# Designing a nanobody against a Hoyosella XRE-family regulator

The target is a transcriptional regulator with an XRE-family HTH domain, from Hoyosella.

Target sequence: MGTDFADRLRYLIDNVHPPGRGPYSQAEIVRMVRAHGGTIGEANLSQLLSRKRQHPGFETVKHLCDVFEVPLDFFGPEEEFERIKTHLSRLAADEHSSAEDPINARTNDDTDEIAAAAKELSDEDRSIILDLVRRLRTRRRK

Starting nanobody, numbered sequentially along the chain: QVQLQESGGGLVQPGGSLRLSCAASGTTTITNAAGWYRQAPGKERELVASILSRGSTNYAESVEGRFTISRDNVKNTLYLQMNSLKPEDTAMYYCRDIIRDSWGQGTQVTVSS

In silico complex, binder last:
Amino acid sequence: MGTDFADRLRYLIDNVHPPGRGPYSQAEIVRMVRAHGGTIGEANLSQLLSRKRQHPGFETVKHLCDVFEVPLDFFGPEEEFERIKTHLSRLAADEHSSAEDPINARTNDDTDEIAAAAKELSDEDRSIILDLVRRLRTRRRK
Amino acid sequence: QVQLQESGGGLVQPGGSLRLSCAASGTTTITNAAGWYRQAPGKERELVASILSRGSTNYAESVEGRFTISRDNVKNTLYLQMNSLKPEDTAMYYCRDIIRDSWGQGTQVTVSS
Repeated sequence: MGTDFADRLRYLIDNVHPPGRGPYSQAEIVRMVRAHGGTIGEANLSQLLSRKRQHPGFETVKHLCDVFEVPLDFFGPEEEFERIKTHLSRLAADEHSSAEDPINARTNDDTDEIAAAAKELSDEDRSIILDLVRRLRTRRRK
Repeated sequence: QVQLQESGGGLVQPGGSLRLSCAASGTTTITNAAGWYRQAPGKERELVASILSRGSTNYAESVEGRFTISRDNVKNTLYLQMNSLKPEDTAMYYCRDIIRDSWGQGTQVTVSS
């Protein structure tokens, strides 16, 4: 009932990547997982996408969420999946609109304001801000 | 062909600070997934810190709270701020473009009295 794991993972791969390049390859995803403190086999990832393996372990789900920078709830209840998917679509549209429509005011987002201000900081000051953000994230994760 | 050049290493006393830089050129960018690794004599290369395209970071437990990874997307440059340095941090430090799996030549950090 609802969108299965393989469809949700396909959505992440197809839609969550830097602007100006296409989706990450499976090899790139494996490298990002390893560099971000996790493990996943390329065969395991392939089997999840093809539905040969239907039930990923919790650690695999966590590592994929970490690399794609989405909450665990993306693979949780259908309503949370849809909410997060809508947010990801809005982020993609905003990036496109910013490039094509600079005059239109956007709904101000604290995240966008922080990012813009951070571009103007010195390298040292930006590092301090990133350290603070990391510490706050750690307090909220359980 | 990837061109990553580290700089900012050197000799520093315990408790001191250094900031490493990694300039990316050619087809390599550090605006996606990138990281810092280190290798001490006789040991294998290990992850120190990584940063993903939207800014999420990860740190080795041994450096968490002391080191900060950051980057400047306009300059295409990756940084590692290293504070409260310890002799155990002595190593060759390498920059990596994780997406292309490309490495720099390294910069030596030596923490000694």

All structures and binding outcomes here come from computation rather than measurement.

## The binding loops and target M32, E69 and P18

The first design is I98Y/R100T, in the binder's CDR3. I98 rests against target R31, M32 and A35 and hydrogen-bonds to R31 through its backbone, while R100 has no consistent partner. What is the likely effect on target engagement?

Result: Predicted engagement is weaker. Y98 keeps the backbone bond and touches target M32 and A35, but no longer packs against R31, and T100 stays unengaged. The binder shifts, and its S50 loses a hydrogen bond to target A35. That shift may be the cost, though neither change can be singled out.

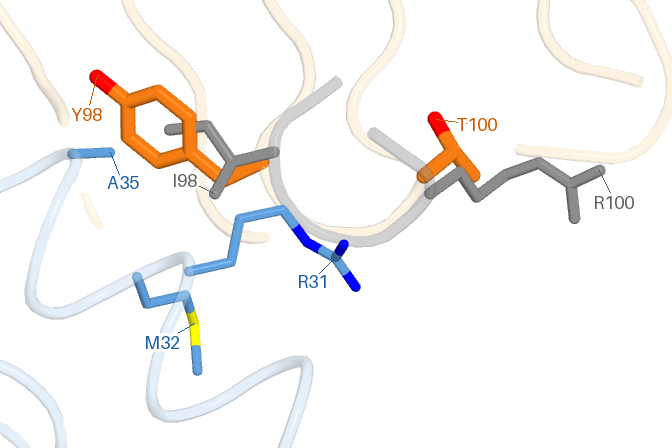
I98Y/R100T beside target R31, M32 and A35, with old side chains in gray, new ones in orange and target residues in blue. Throughout, dashed lines are the polar contacts of just the one model drawn; only those that persist from model to model count as bonds in the text.

G55T/Y59N alters CDR2, where the G55 backbone hydrogen-bonds to target E69 and Y59 makes no lasting contact. Is this a downgrade from the starting design?

Result: Yes, a large predicted downgrade. The binder cannot be placed reliably, so its new contacts are unknown. Glycine allows backbone angles that threonine disfavors, which may matter here, but Y59N could also contribute.

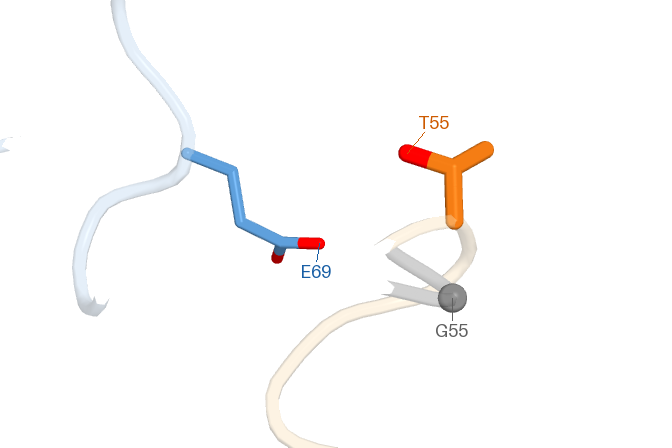
G55T near target E69, with the variant overlaid on the earlier pose.

I98F puts phenylalanine in place of the isoleucine touching target R31, M32 and A35. How would binding shift?

Result: It is predicted to weaken greatly. The binder moves, F98 retains only target A35, and binder I99 loses target E28. The ring apparently fails to replace the isoleucine's hold on R31 and M32.

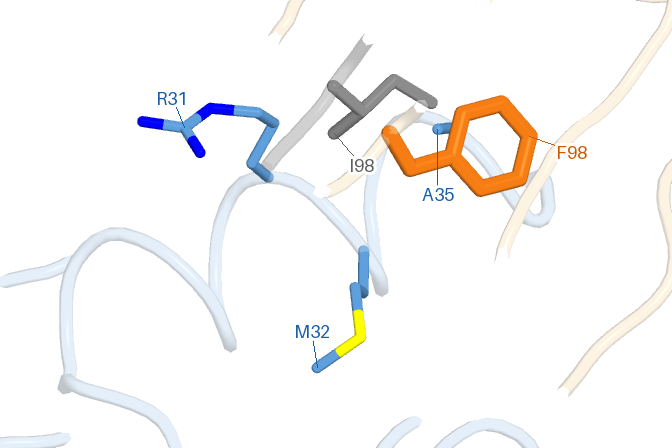
I98F with target R31, M32 and A35.

In CDR1, N32D adds a negative charge at a position lying against target P18. Does it push affinity up or down?

Result: Up, by prediction, and this becomes the best design so far. In a shifted pose, D32 lies against target Y24 and hydrogen-bonds to it. A carboxylate is a good acceptor for a tyrosine hydroxyl, which plausibly explains the gain.

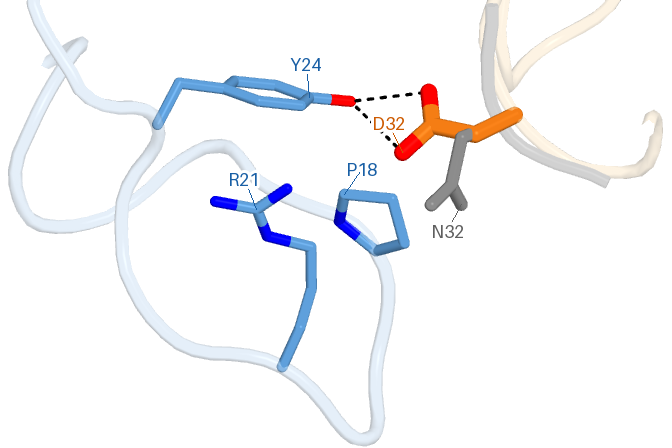
N32D with target P18, R21 and Y24.

## Around the target helix from R31 to H36

Binder S50 hydrogen-bonds to target H36 and the backbone of A35. Does S50R give better affinity than the best design so far?

Result: No, predicted affinity is much poorer. No dependable bound arrangement emerges. A long, charged arginine probably cannot fit where the small serine approaches the helix.

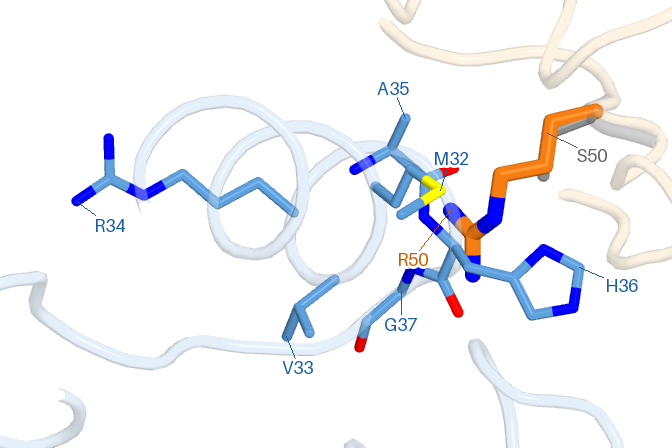
S50R overlaid on the earlier pose, near target M32 through G37.

N58M/I98L changes the asparagine beside target H36 and the isoleucine over target R31, M32 and A35. What should happen to engagement?

Result: It is expected to weaken. M58 still touches H36, and binder D32 picks up target P18. L98 keeps its backbone bond to R31 but packs only against A35. Leucine branches differently from isoleucine and may cover this helix less well, although N58M could share the responsibility.

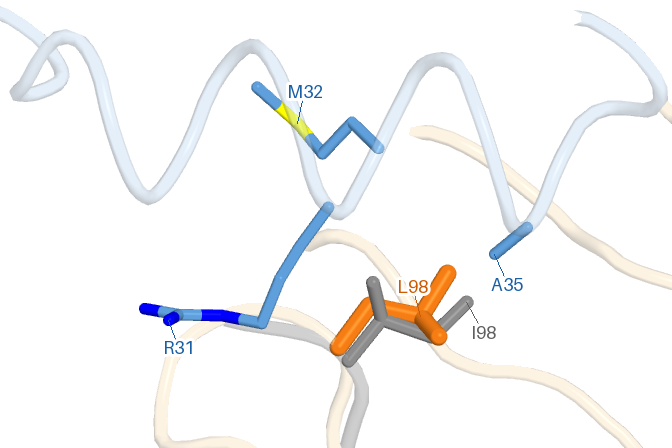
I98L with target R31, M32 and A35.

R96Y replaces a CDR3 arginine that only grazes target R31 and A35. Should it count as a downgrade?

Result: No, it is predicted to be a lateral move, and R96 stays. Y96 just brushes R31, while binder D32 gains contact with target P18. Position 96 seems to contribute little in this pose.

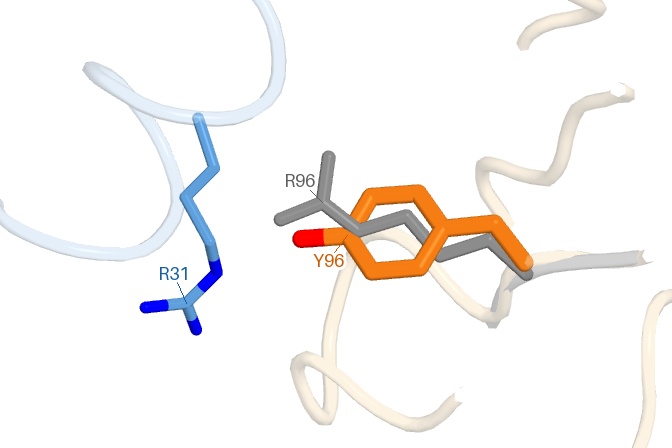
R96Y near target R31, with the old binder overlaid on the new pose.

D32A/D101Q removes the binder's negative charges beside target Y24 and R31. D32 touches and hydrogen-bonds to Y24, and D101 leans on R31. How would binding respond?

Result: Modelled binding weakens. A32 still touches Y24 but loses the hydrogen bond, Q101 remains against R31, and binder I98 loses target M32. This fits a useful role for the aspartate at 32, without separating it from the change at 101.

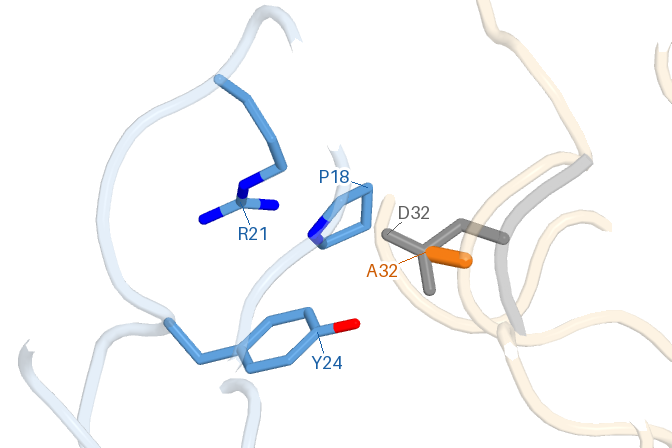
D32A with target P18, R21 and Y24.

## CDR2 and the surface around target E69

L52F/S53F brings neighboring aromatic rings into CDR2. L52 sits against target H36, V67 and E69, while S53 hardly reaches target P18, Y24 and E69. Does affinity rise or fall?

Result: Computed affinity rises, and both changes join N32D in the best design so far. F52 keeps the leucine's partners and adds target M32 and A35, while F53 meets target P18, P19 and E95. Binder R54 gains a salt bridge to E95 and D32 touches P18. Binder S50 now rests on A35 but loses its bond to H36. The rings probably bury more nonpolar surface, though their separate contributions are unknown.

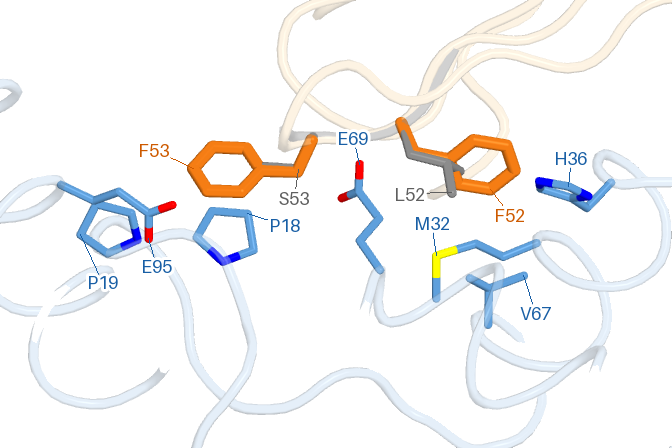
L52F/S53F with target P18, P19, M32, H36, V67, E69 and E95, the old binder overlaid on the new pose.

F53R trades the ring on target P18, P19 and E95 for a positive side chain. Does it improve affinity?

Result: No, predicted affinity is about equal, so F53 stays. R53 still touches P18, hydrogen-bonds to the backbone of target H17 and forms a salt bridge with E95. Binder D32 loses P18. The new polar interactions seem to offset the lost packing.

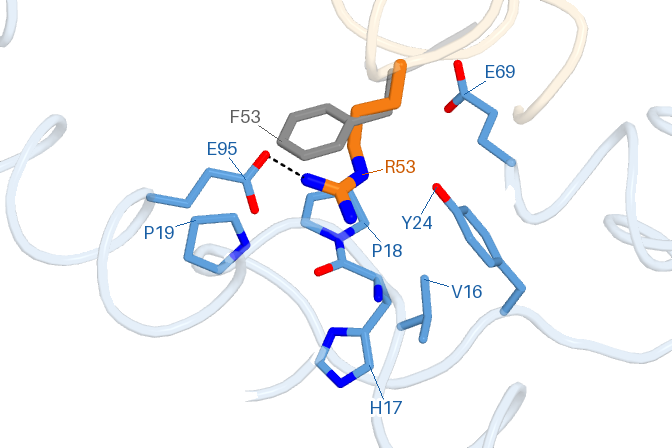
F53R with target V16 through P19, Y24, E69 and E95.

T57R lengthens a binder residue that makes only glancing contact with target H36. What follows for engagement?

Result: Little change is predicted, and T57 is kept. R57 finds no stable partner, and binder D32 loses target P18. With nothing to pair with, the added charge apparently offers little.

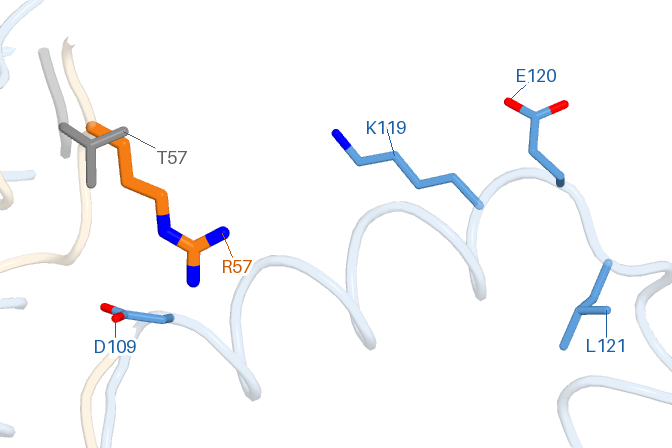
T57R with target D109, K119, E120 and L121.

Binder R54 lies along target E69 and L91, forms a salt bridge with E95 and bonds to E69 through its backbone. Is R54Y a step down?

Result: No, the prediction is essentially level, and R54 remains. Y54 preserves the packing and backbone bond at E69 but gives up L91 and E95. Binder F53 also loses E95, and D32 loses target P18. The salt bridge thus looks dispensable in this design, perhaps because the hold on E69 survives.

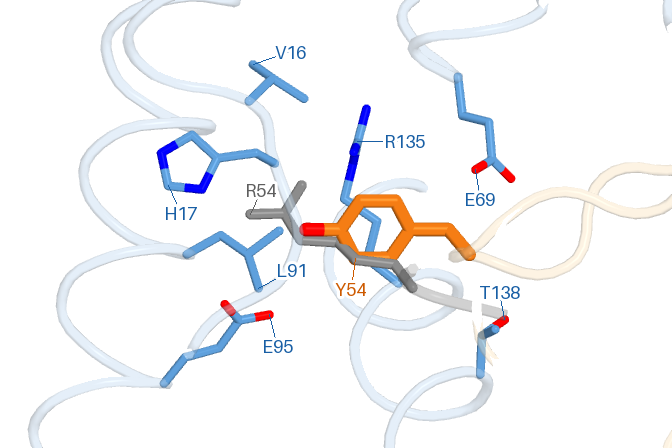
R54Y with target residues including E69, L91 and E95.

## The surface around target M32

I99D puts an acid where binder isoleucine covers target Y24, E28 and M32 and makes a backbone hydrogen bond to R31. How would binding change?

Result: It is predicted to weaken sharply. D99 keeps Y24 and the backbone bond but loses E28 and M32. Binder D32 parts from Y24, and F52 from target A35. New contacts from F53 to target V16 and H17, and from N58 to the target H36 backbone, do not compensate. Aspartate likely suffers both from repulsion by E28 and from being a poor partner for methionine.

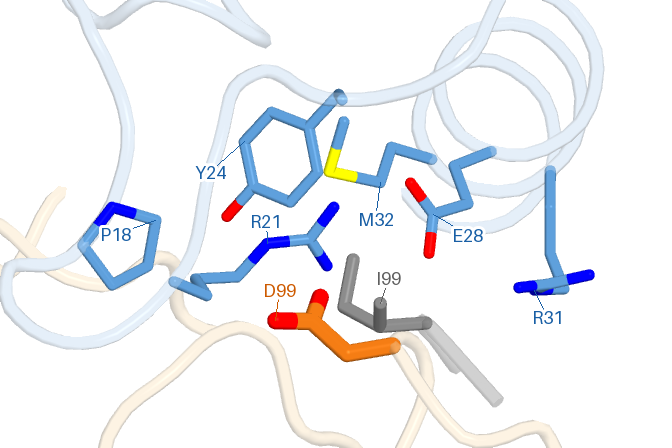
I99D with target residues including Y24, E28, R31 and M32.

A33L enlarges a small CDR1 side chain that touches target M32. Which way does affinity move?

Result: Down, according to the prediction. L33 reaches target H36 as well as M32, and binder F53 adds target V16 and H17. However, the binder shifts, and its L47 and S50 lose their hold on target A35, including the serine's hydrogen bond. The extra bulk may pry these neighbors off the helix.

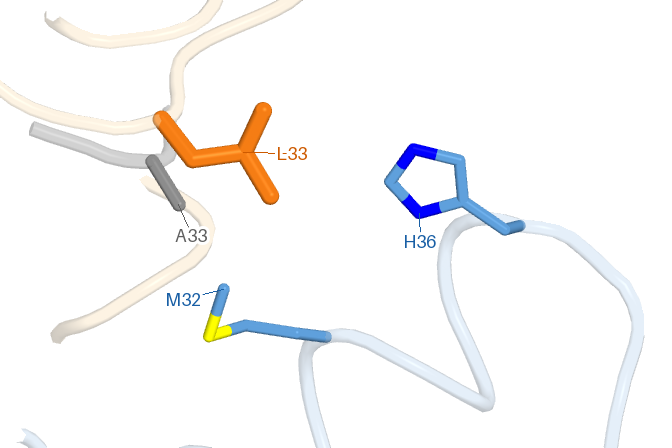
A33L with target M32 and H36.

I98Y now comes alone, on the design carrying N32D/L52F/S53F. Here I98 still contacts target R31, M32 and A35, with a backbone bond to R31. Does tyrosine give better affinity?

Result: Yes, predicted affinity is better, making this the best design so far. Y98 keeps M32 and A35 but releases R31. Binder Y37, in the framework, gains a hydrogen bond to the A35 backbone, L47 moves from A35 to target H36, and S50 regains its bond to H36. Binder D32 loses target Y24.

The benefit may come from better seating along the helix. The same change was part of a losing design earlier, so either its companion R100T or the different surrounding loops probably mattered.

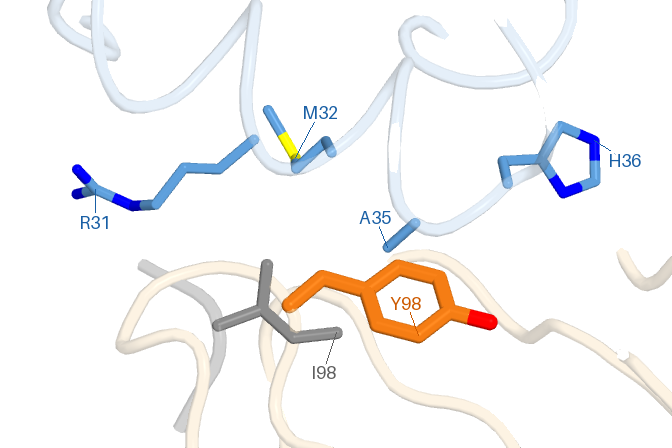
I98Y with target R31, M32, A35 and H36.

## CDR2 and CDR3 together

F53Y/Y98Q changes both loops. Binder F53 now spans target V16 through P19 and bonds to E69 through its backbone, while Y98 covers target M32 and A35. What is the consequence for engagement?

Result: Predicted engagement is far weaker. Y53 keeps V16 through P18 and hydrogen-bonds to the H17 backbone, but loses P19 and E69. Q98 touches only A35. Losing M32 echoes the phenylalanine and leucine variants at 98 and is a plausible cause, though F53Y may contribute.

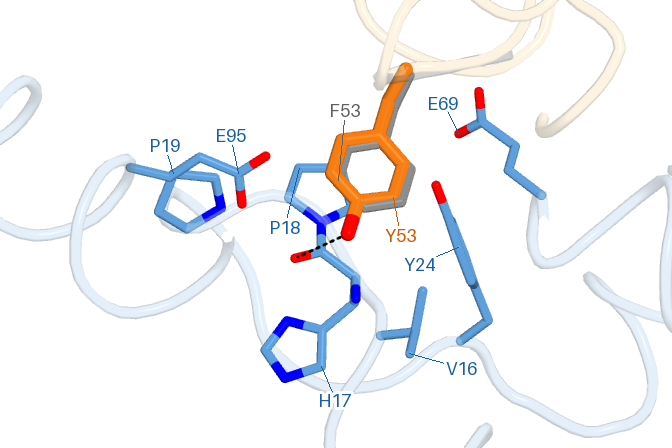
F53Y with target V16 through P19, Y24, E69 and E95.

R54Y/R96W replaces arginines with aromatics. Binder R54 touches target L91, pairs with E95 and has a backbone bond to E69, while R96 now rests on target A35. Is this a downgrade?

Result: Yes, a large one is predicted. Y54 holds only E69, and W96 lies against target R31 instead of A35. The binder shifts, so that Y37 loses its bond to A35 and both L47 and S50 lose target H36. Binder F52 gains target M32 and A35, and N58 bonds to the A35 backbone. Because R54Y alone was neutral, the bulky tryptophan is the likelier cause, but that comparison preceded I98Y.

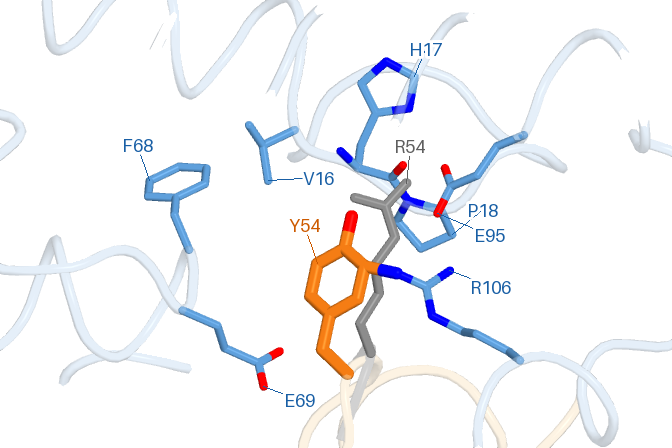
R54Y with target residues including V16, H17, P18, E69 and E95.

## The whole interface

The best design overall carries N32D/L52F/S53F/I98Y. It is predicted to bind far better than the starting nanobody, and its interface is modelled with confidence.

Final sequence: QVQLQESGGGLVQPGGSLRLSCAASGTTTITDAAGWYRQAPGKERELVASIFFRGSTNYAESVEGRFTISRDNVKNTLYLQMNSLKPEDTAMYYCRDYIRDSWGQGTQVTVSS

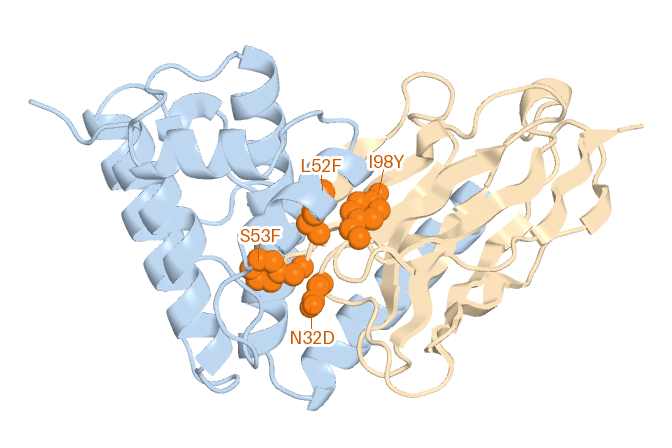
The final complex, with the target in pale blue, the binder in pale orange and side chains that differ from the start as orange spheres.

The predictions favor a binder that covers the target helix around M32, A35 and H36 while holding the V16 to P19 loop and E69. In CDR2, phenylalanines at 52 and 53 work well together, and arginine is a comparable alternative at 53. The backbone from 53 through 56, helped by the S56 side chain, hydrogen-bonds to target E69, so G55 is best retained.

In CDR3, the predictions favor nonpolar isoleucine at 99 and a residue at 98 that keeps contact with target M32, with tyrosine preferred in the improved design. Binder positions 33 and 50 appear to need small side chains such as alanine and serine. Aspartate is favored at binder position 32, although its bond to target Y24 is absent from the final complex.

The changes to avoid, by prediction, are extra bulk at 33 or 50, an acid at 99 beside target E28, the paired aromatics of R54Y/R96W, and replacements at 98 that let go of target M32.